Mutations in a nanobody against an alphaproteobacterial toxin

The target was a toxin from Alphaproteobacteria, possibly one domain of a larger protein. Its site was a mainly helical surface, with hydrophobic side chains beside acidic ones.

Target sequence: MNYRLSAKAEADLIQIYIDGVQDFGVAQAETYQDKIDQTIELIAENPEMARLRDEITPPVRIHPVHAHVIIYLVDDNRMVRILRVRHGRENWPENPIG

Starting nanobody: QVQLVESGGGLVQAGGSLRLSCAASGSTFSIILMGWYRQAPGKQRELVAVIRPSGKTRYADSVEGRSTISSDNAKNTVYLQLSSLKPEDTAVYYCNAGIFAAGPLRNYGGYWGQGTQVTVSS

Structure prediction before any mutation:
Amino acid sequence: MNYRLSAKAEADLIQIYIDGVQDFGVAQAETYQDKIDQTIELIAENPEMARLRDEITPPVRIHPVHAHVIIYLVDDNRMVRILRVRHGRENWPENPIG
Amino acid sequence: QVQLVESGGGLVQAGGSLRLSCAASGSTFSIILMGWYRQAPGKQRELVAVIRPSGKTRYADSVEGRSTISSDNAKNTVYLQLSSLKPEDTAVYYCNAGIFAAGPLRNYGGYWGQGTQVTVSS
């Protein structure tokens, strides 16, 4: 397991949990967090499974998970860096990491 | 309303350890997440660790392996054990309680303690 979450990605996951509890209850929010964690682990095992999106500035890789997208990069040491976890309905392509 | 009181901060030499405590009181049944954040001078407040009611935890990369968050639900208290402290861990440490709130007030603010200073000297 070779990945790291940015501070903003950690904050994203916290907000997703809080929103999930308020919208769907604790059990659903916990299950959703587990799915995100499992997806991050899949990305870490297959770092280049998603292509680098040069059409986005800065270029990033994305992987969907339910209603969200995981935005990440692979650094020169092949460390997966999870930059953000954004809702798919947000305008994340315009400012993916901001 | 929820009130949070931090304690356990202080001056410690590099390599040392501290245990921070945060006691919650008031309408604690509304709490759905407890956590620790820190703010060094001139920097933005950053996550250190959170703990969910299930006991599941999450840590910032900067403290992973050097910190442990835990809770005593009978006392409405969460703890942050810091070890192998470095000068860059110097900051004011804040306790936060995320609360359940319906409607237009949801997720606005939660509750924060006043903070406890941790200073790590070399």

All structures and outcomes were computed, and none was measured experimentally. Numbering runs sequentially along each chain, without an antibody scheme. Mutations always refer to the binder, and each mutant was made from and compared with the baseline, the best design up to that point.

Mutant 1. R52V with Y59R was a large predicted loss for binding. In CDR2, R52 had lain against target Y17, E30 and Q33 and formed a salt bridge with E30, while Y59 only grazed target E10. No reliable pose emerged. Valine lacks arginine's reach and charge, a plausible cause, though the mutations were not separated.

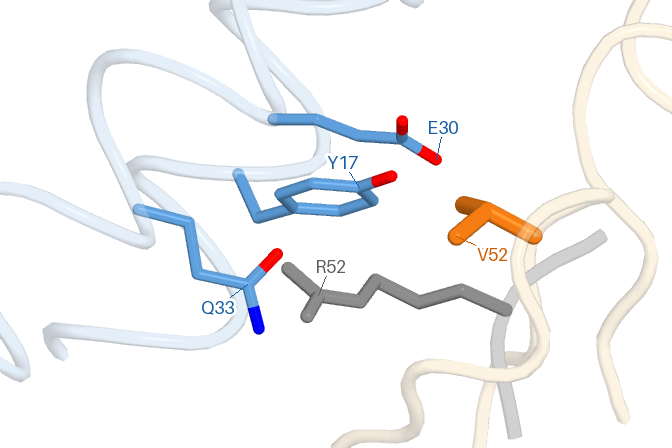
R52V near target Y17, E30 and Q33, with the old side chain gray, the new one orange and target residues blue. The close-ups each come from a single predicted structure, whose polar contacts are dashed; the description keeps to bonds found in a majority of the models.

Mutant 2. The computed outcome of F100L and N107D was essentially no change in engagement. In CDR3, leucine kept phenylalanine's contact with target Q22 and added V21, while aspartate gave up a marginal touch on Q22. Position 100 apparently did not need an aromatic ring. The baseline stayed.

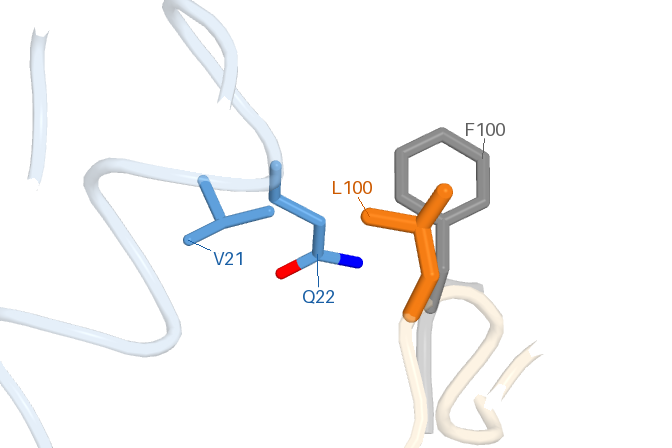
F100L beside target V21 and Q22.

Mutant 3. L33N and R106G made the nanobody bind worse in the model. L33 in CDR1 had rested on target Y17, and R106 in CDR3 had paired with target D23. Losing either the hydrophobic surface or the charge could explain the uncertain placement that followed.

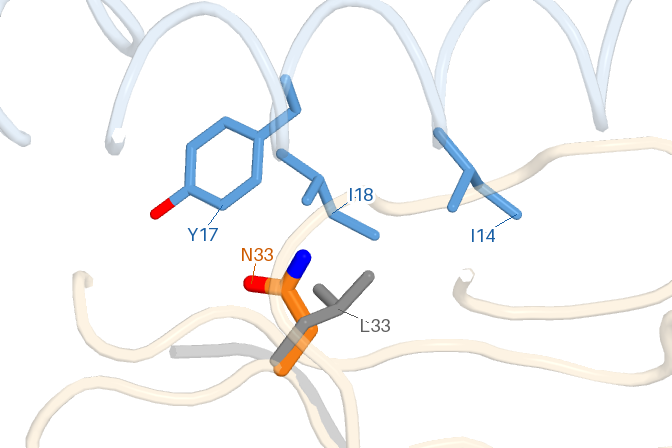
L33N overlaid on the baseline pose, near target I14, Y17 and I18.

Mutant 4. Following R52G, S54E and I99L, predicted binding was much weaker. R52's salt bridge and S54's hydrogen bond had both gone to target E30, while I99 only brushed target Q22. No dependable pose remained, perhaps because an acid now faced E30 with no arginine to offset it.

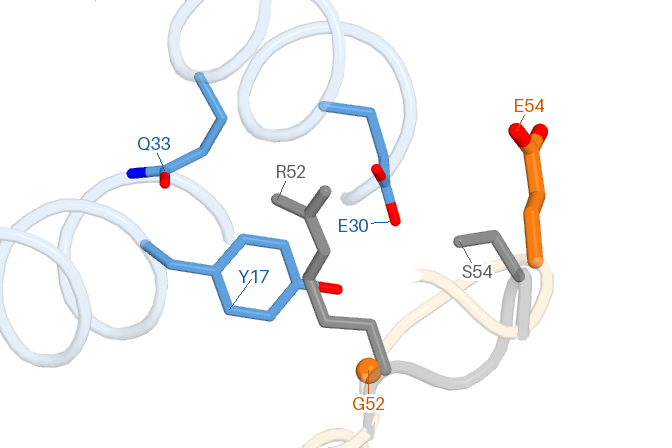
R52G and S54E overlaid on the baseline pose, near target Y17, E30 and Q33.

Mutant 5. L33M, K56R and N107Y together were a large computed loss. They altered the packing on target Y17, CDR2's salt bridge to target D34 and a faint contact with target Q22. The first two substitutions were conservative, yet the pose became unreliable, and the contacts did not reveal why.

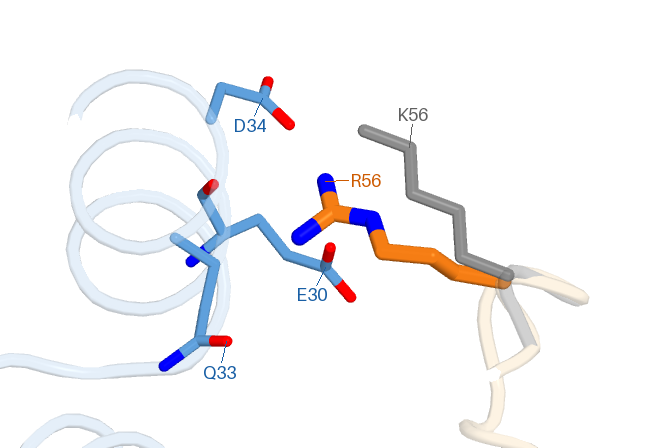
K56R overlaid on the baseline pose, near target E30, Q33 and D34.

Mutant 6. The predicted outcome of I32D, A101Y and N107L was a steep decline in engagement. I32 in CDR1 had covered target I18 and V21, whereas the other two scarcely reached target Q22. A charge against that hydrophobic patch was probably costly, but no trustworthy pose was available to confirm it.

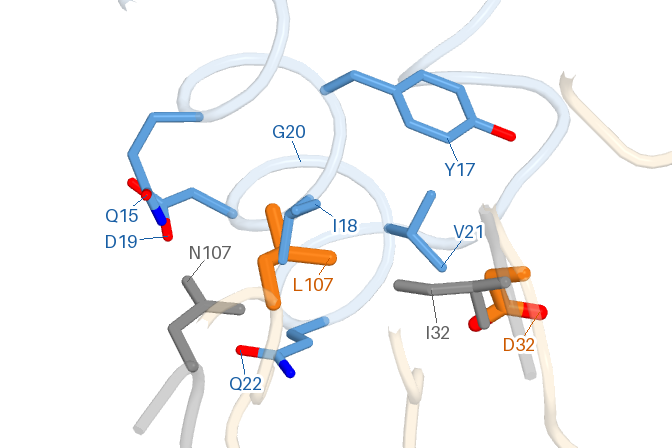
I32D and N107L overlaid on the baseline pose, near target I18, V21 and Q22.

Mutant 7. I32V, R106N and N107E made modelled binding worse. They shortened the side chain on target I18 and V21, removed the charge paired with target D23 and put an acid near target Q22. The pose was uncertain, and no single mutation could be blamed.

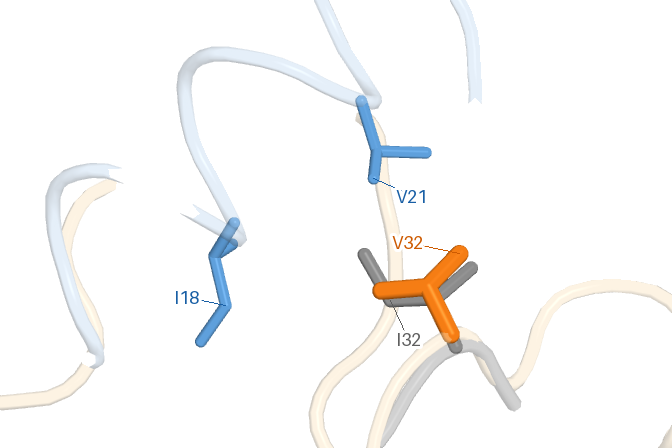
I32V beside target I18 and V21.

Mutant 8. Following R58K and I99V, the nanobody was predicted to bind far more weakly, with no reliable pose. R58 in CDR2 had lain along target E10 and L13 and bridged to D37, while I99 was peripheral. Lysine keeps the charge but lacks the broad, flat guanidinium group, which may have mattered.

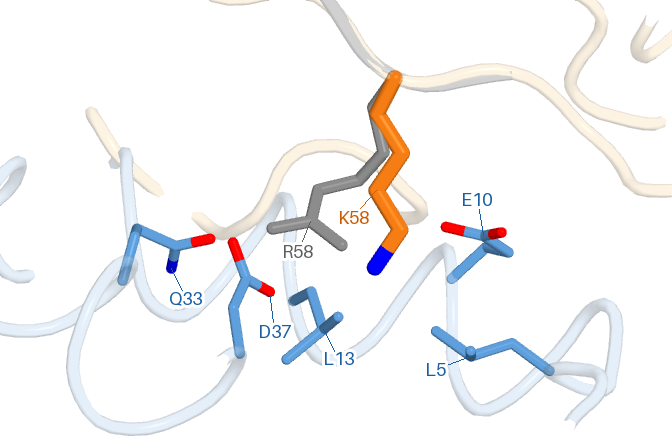
R58K overlaid on the baseline pose, near target E10, L13 and D37.

Mutant 9. I32L, I99L and A101L were a predicted loss for binding. Only I32, on target I18 and V21, had made substantial contact. All three positions stayed hydrophobic, and the old contacts did not explain why the pose became doubtful.

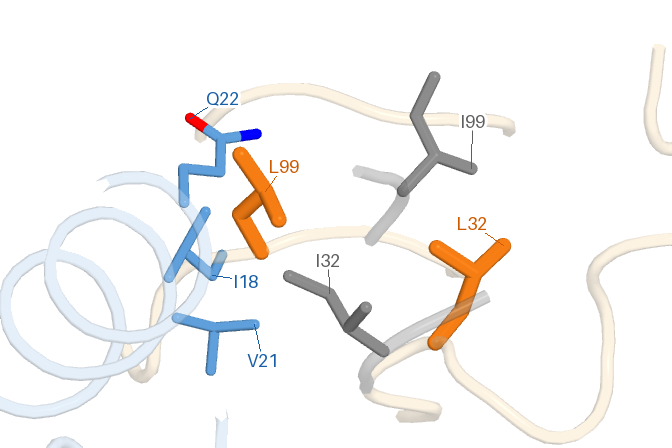
I32L and I99L overlaid on the baseline pose, near target I18, V21 and Q22.

Mutant 10. The computed outcome of K56L, F100I and A101G was much poorer engagement. Leucine could not replace K56's salt bridge to target D34, and the other mutations reshaped the loop beside target Q22. Either change might account for the lack of a credible pose.

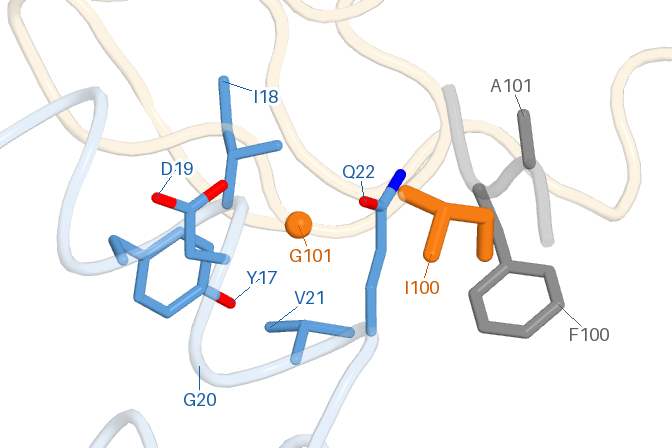
F100I and A101G overlaid on the baseline pose, near target I18, V21 and Q22.

Mutant 11. I32Y, F100I and R106V made predicted binding far worse. The original residues had met target I18 and V21, Q22, and D23, respectively. With all three contacts altered and no dependable pose, the result could not be pinned on any one substitution.

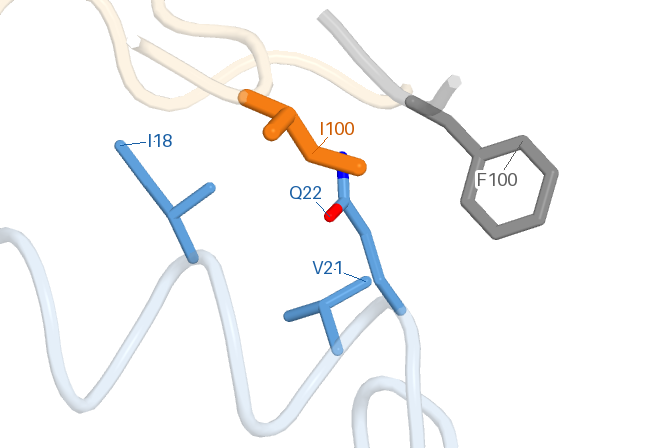
F100I overlaid on the baseline pose, near target I18, V21 and Q22.

Mutant 12. Following G98N and G110S, the nanobody was predicted to bind much more strongly. Neither CDR3 glycine had held a steady contact. N98 now packed on target I18, S110 made no lasting contact, and binder Y108 reached target Q22. Binder L33 lost target Y17, and R106 lost its bridge to target D23, which was evidently dispensable here. Replacing two flexible glycines may have settled the loop. This became the baseline.

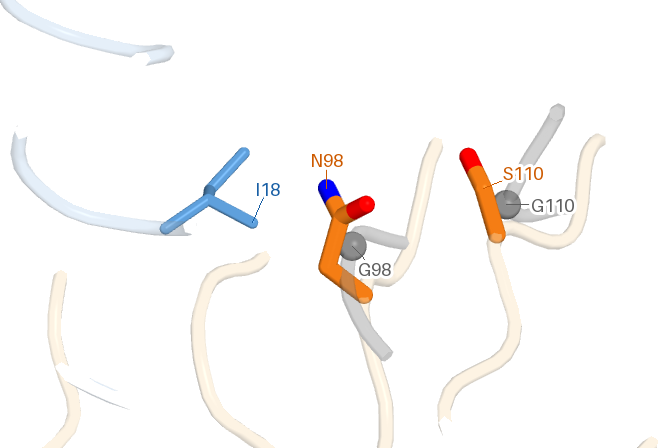
G98N and G110S, shown with target I18.

Mutant 13. I32W with R52V was a large predicted loss. I32 had been touching target V21, and R52 had added a hydrogen bond to target Q33 to its packing and E30 salt bridge. As in mutant 1, valine at 52 came with an unreliable pose, although tryptophan's bulk may have contributed.

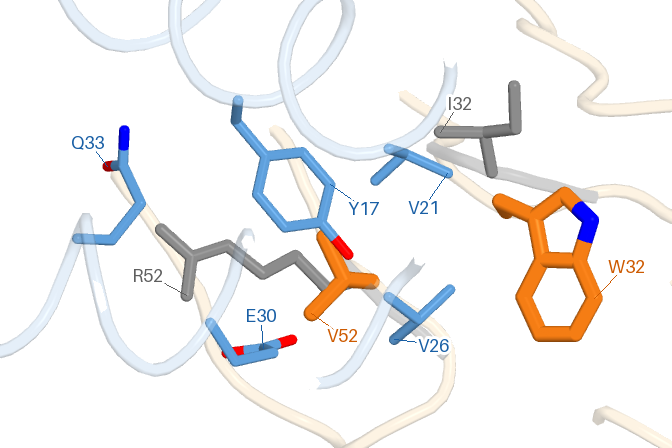
I32W and R52V overlaid on the baseline pose, near target Y17, V21, E30 and Q33.

Mutant 14. The modelled outcome of S54F and R58K was a sharp drop in engagement. Phenylalanine packed on target V26 and E30, which serine had only skimmed, and binder L33 and P53 gained target Y17, but R52 lost its packing on E30. K58 kept the bridge to target D37 while losing arginine's E10 bridge and L13 contact. Together with mutant 8, this suggested that charge alone was insufficient at 58.

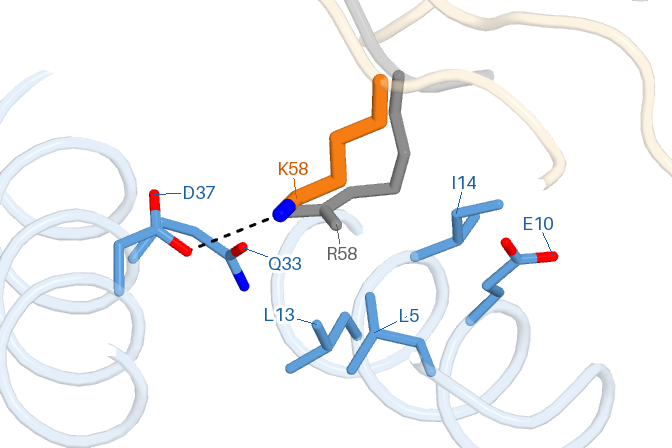
R58K near target E10, L13 and D37.

Mutant 15. I32V, R52Y and N98S made computed binding far worse. The pose shifted: V32 and Y52 both landed on target I14, which binder V50 lost, and S98 did not hold target I18. Arginine's contacts with target Y17, E30 and Q33 vanished, suggesting that it had helped position the nanobody.

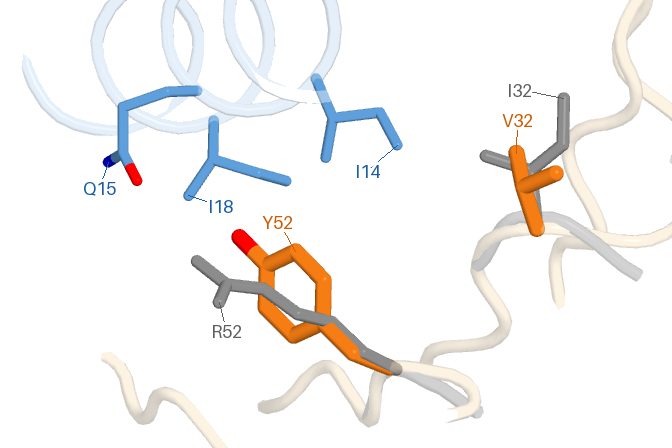
R52Y and I32V near target I14, Q15 and I18, with the baseline overlaid on the new pose.

Mutant 16. Following I32Y and P53Y, predicted binding was stronger. Where isoleucine had touched only target V21, Y32 covered Y17, I18 and V21 and made a backbone hydrogen bond with Y17. In CDR2, Y53 replaced a proline with no steady contact, packing on target V26 and making backbone hydrogen bonds with Y17 and E30. Binder L33 regained Y17, S54 added a backbone hydrogen bond with E30, and R52 traded its Q33 hydrogen bond for a bridge to target D34. I32Y had also appeared in mutant 11, so its value probably depended on the accompanying residues. Both tyrosines entered the baseline.

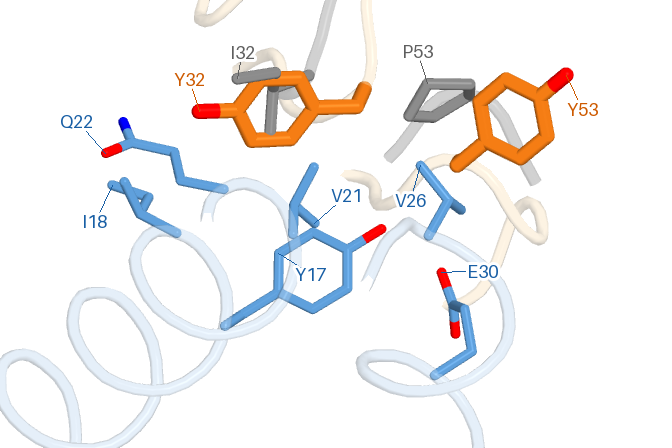
I32Y and P53Y near target Y17, I18, V21, V26 and E30.

Mutant 17. M34W, R106N and N107R were a predicted gain for binding. None of these CDR1 and CDR3 positions held a steady target contact before or after, so the contacts offered no explanation, though an indirect effect on loop shape was possible. All three were carried forward.

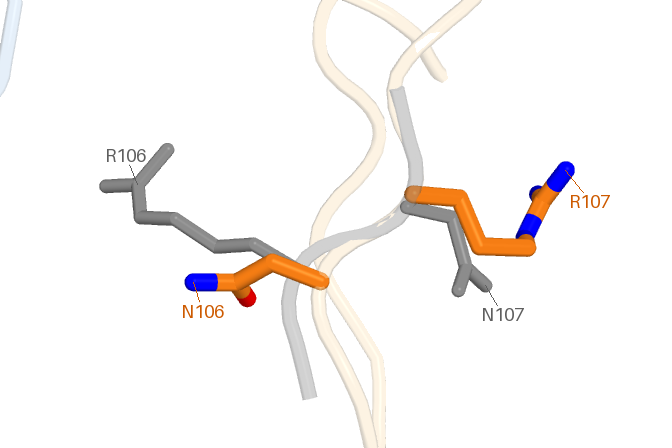
R106N and N107R, with no target residue close enough to draw.

Mutant 18. The computed outcome of Y32R and S54R was a loss of engagement. R32 kept the backbone hydrogen bond with target Y17 but packed on V21 and V26, leaving Y17 and I18. R54 kept the backbone bond and packing with target E30 but lost serine's other hydrogen bond. New contacts from binder F100 to target V21 and Q22, and from Y108 to I18, apparently did not compensate.

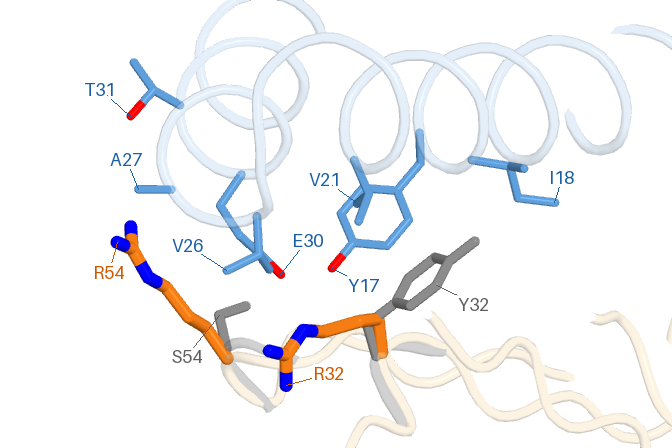
Y32R and S54R near target Y17, I18, V21, V26 and E30.

Mutant 19. R52Q, Y53N and R58P made predicted binding far worse, leaving no reliable pose. R52 had bridged to target E30, D34 and D37, R58 to D37, and Y53 had packed on V26. Removing both charges and the ring probably stripped CDR2 of most of its hold.

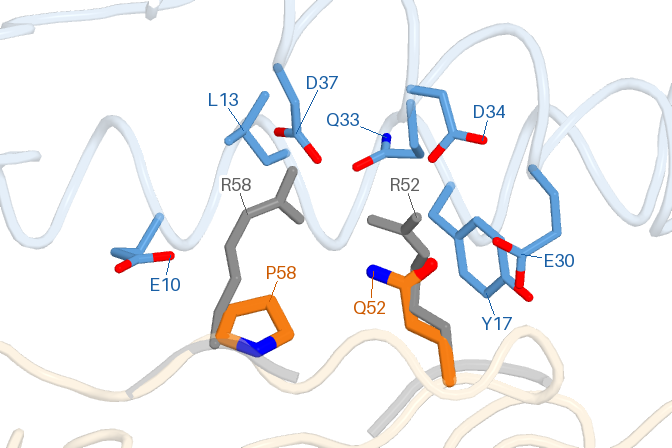
R52Q and R58P overlaid on the baseline pose, near target E10, E30, D34 and D37.

The best design was mutant 17, carrying I32Y, M34W, P53Y, G98N, R106N, N107R and G110S. It was predicted to bind far better than the start, with a confidently modelled interface.

Final nanobody: QVQLVESGGGLVQAGGSLRLSCAASGSTFSIYLWGWYRQAPGKQRELVAVIRYSGKTRYADSVEGRSTISSDNAKNTVYLQLSSLKPEDTAVYYCNANIFAAGPLNRYGSYWGQGTQVTVSS

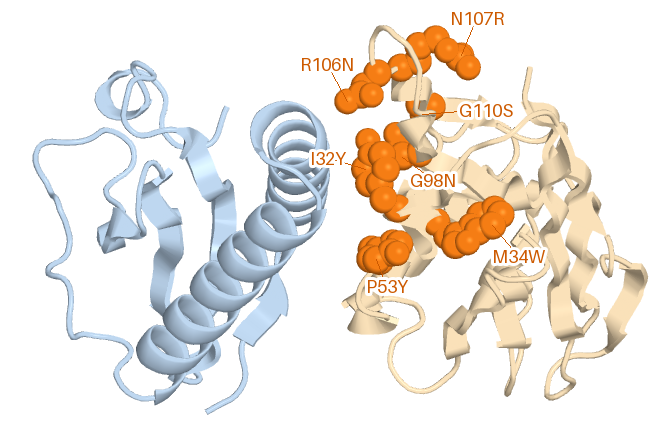
The final complex, with the target pale blue, the binder pale orange and side chains differing from the start as orange spheres.

The predictions favored a binder that met the target's acidic patch with positive charge: R52 for target E30, D34 and D37, K56 for D34, and R58 for D37 and packing on E10 and L13. A small hydrogen-bonding serine at 54 suited target E30. Across the hydrophobic patch, they favored Y32 and L33 over target Y17 and I18, with Y32 extending to V21, Y53 on V26, and aliphatic L47 and V50 on I14. In CDR3, N98 against target I18 and Y108 against Q22 completed the interface, and no salt bridge to D23 was needed.

The predictions argued against replacing R52, R58 (even with lysine) or K56, putting a charge at 32, or enlarging 54. Every mutant carried several mutations, so these preferences remain inferences about individual positions.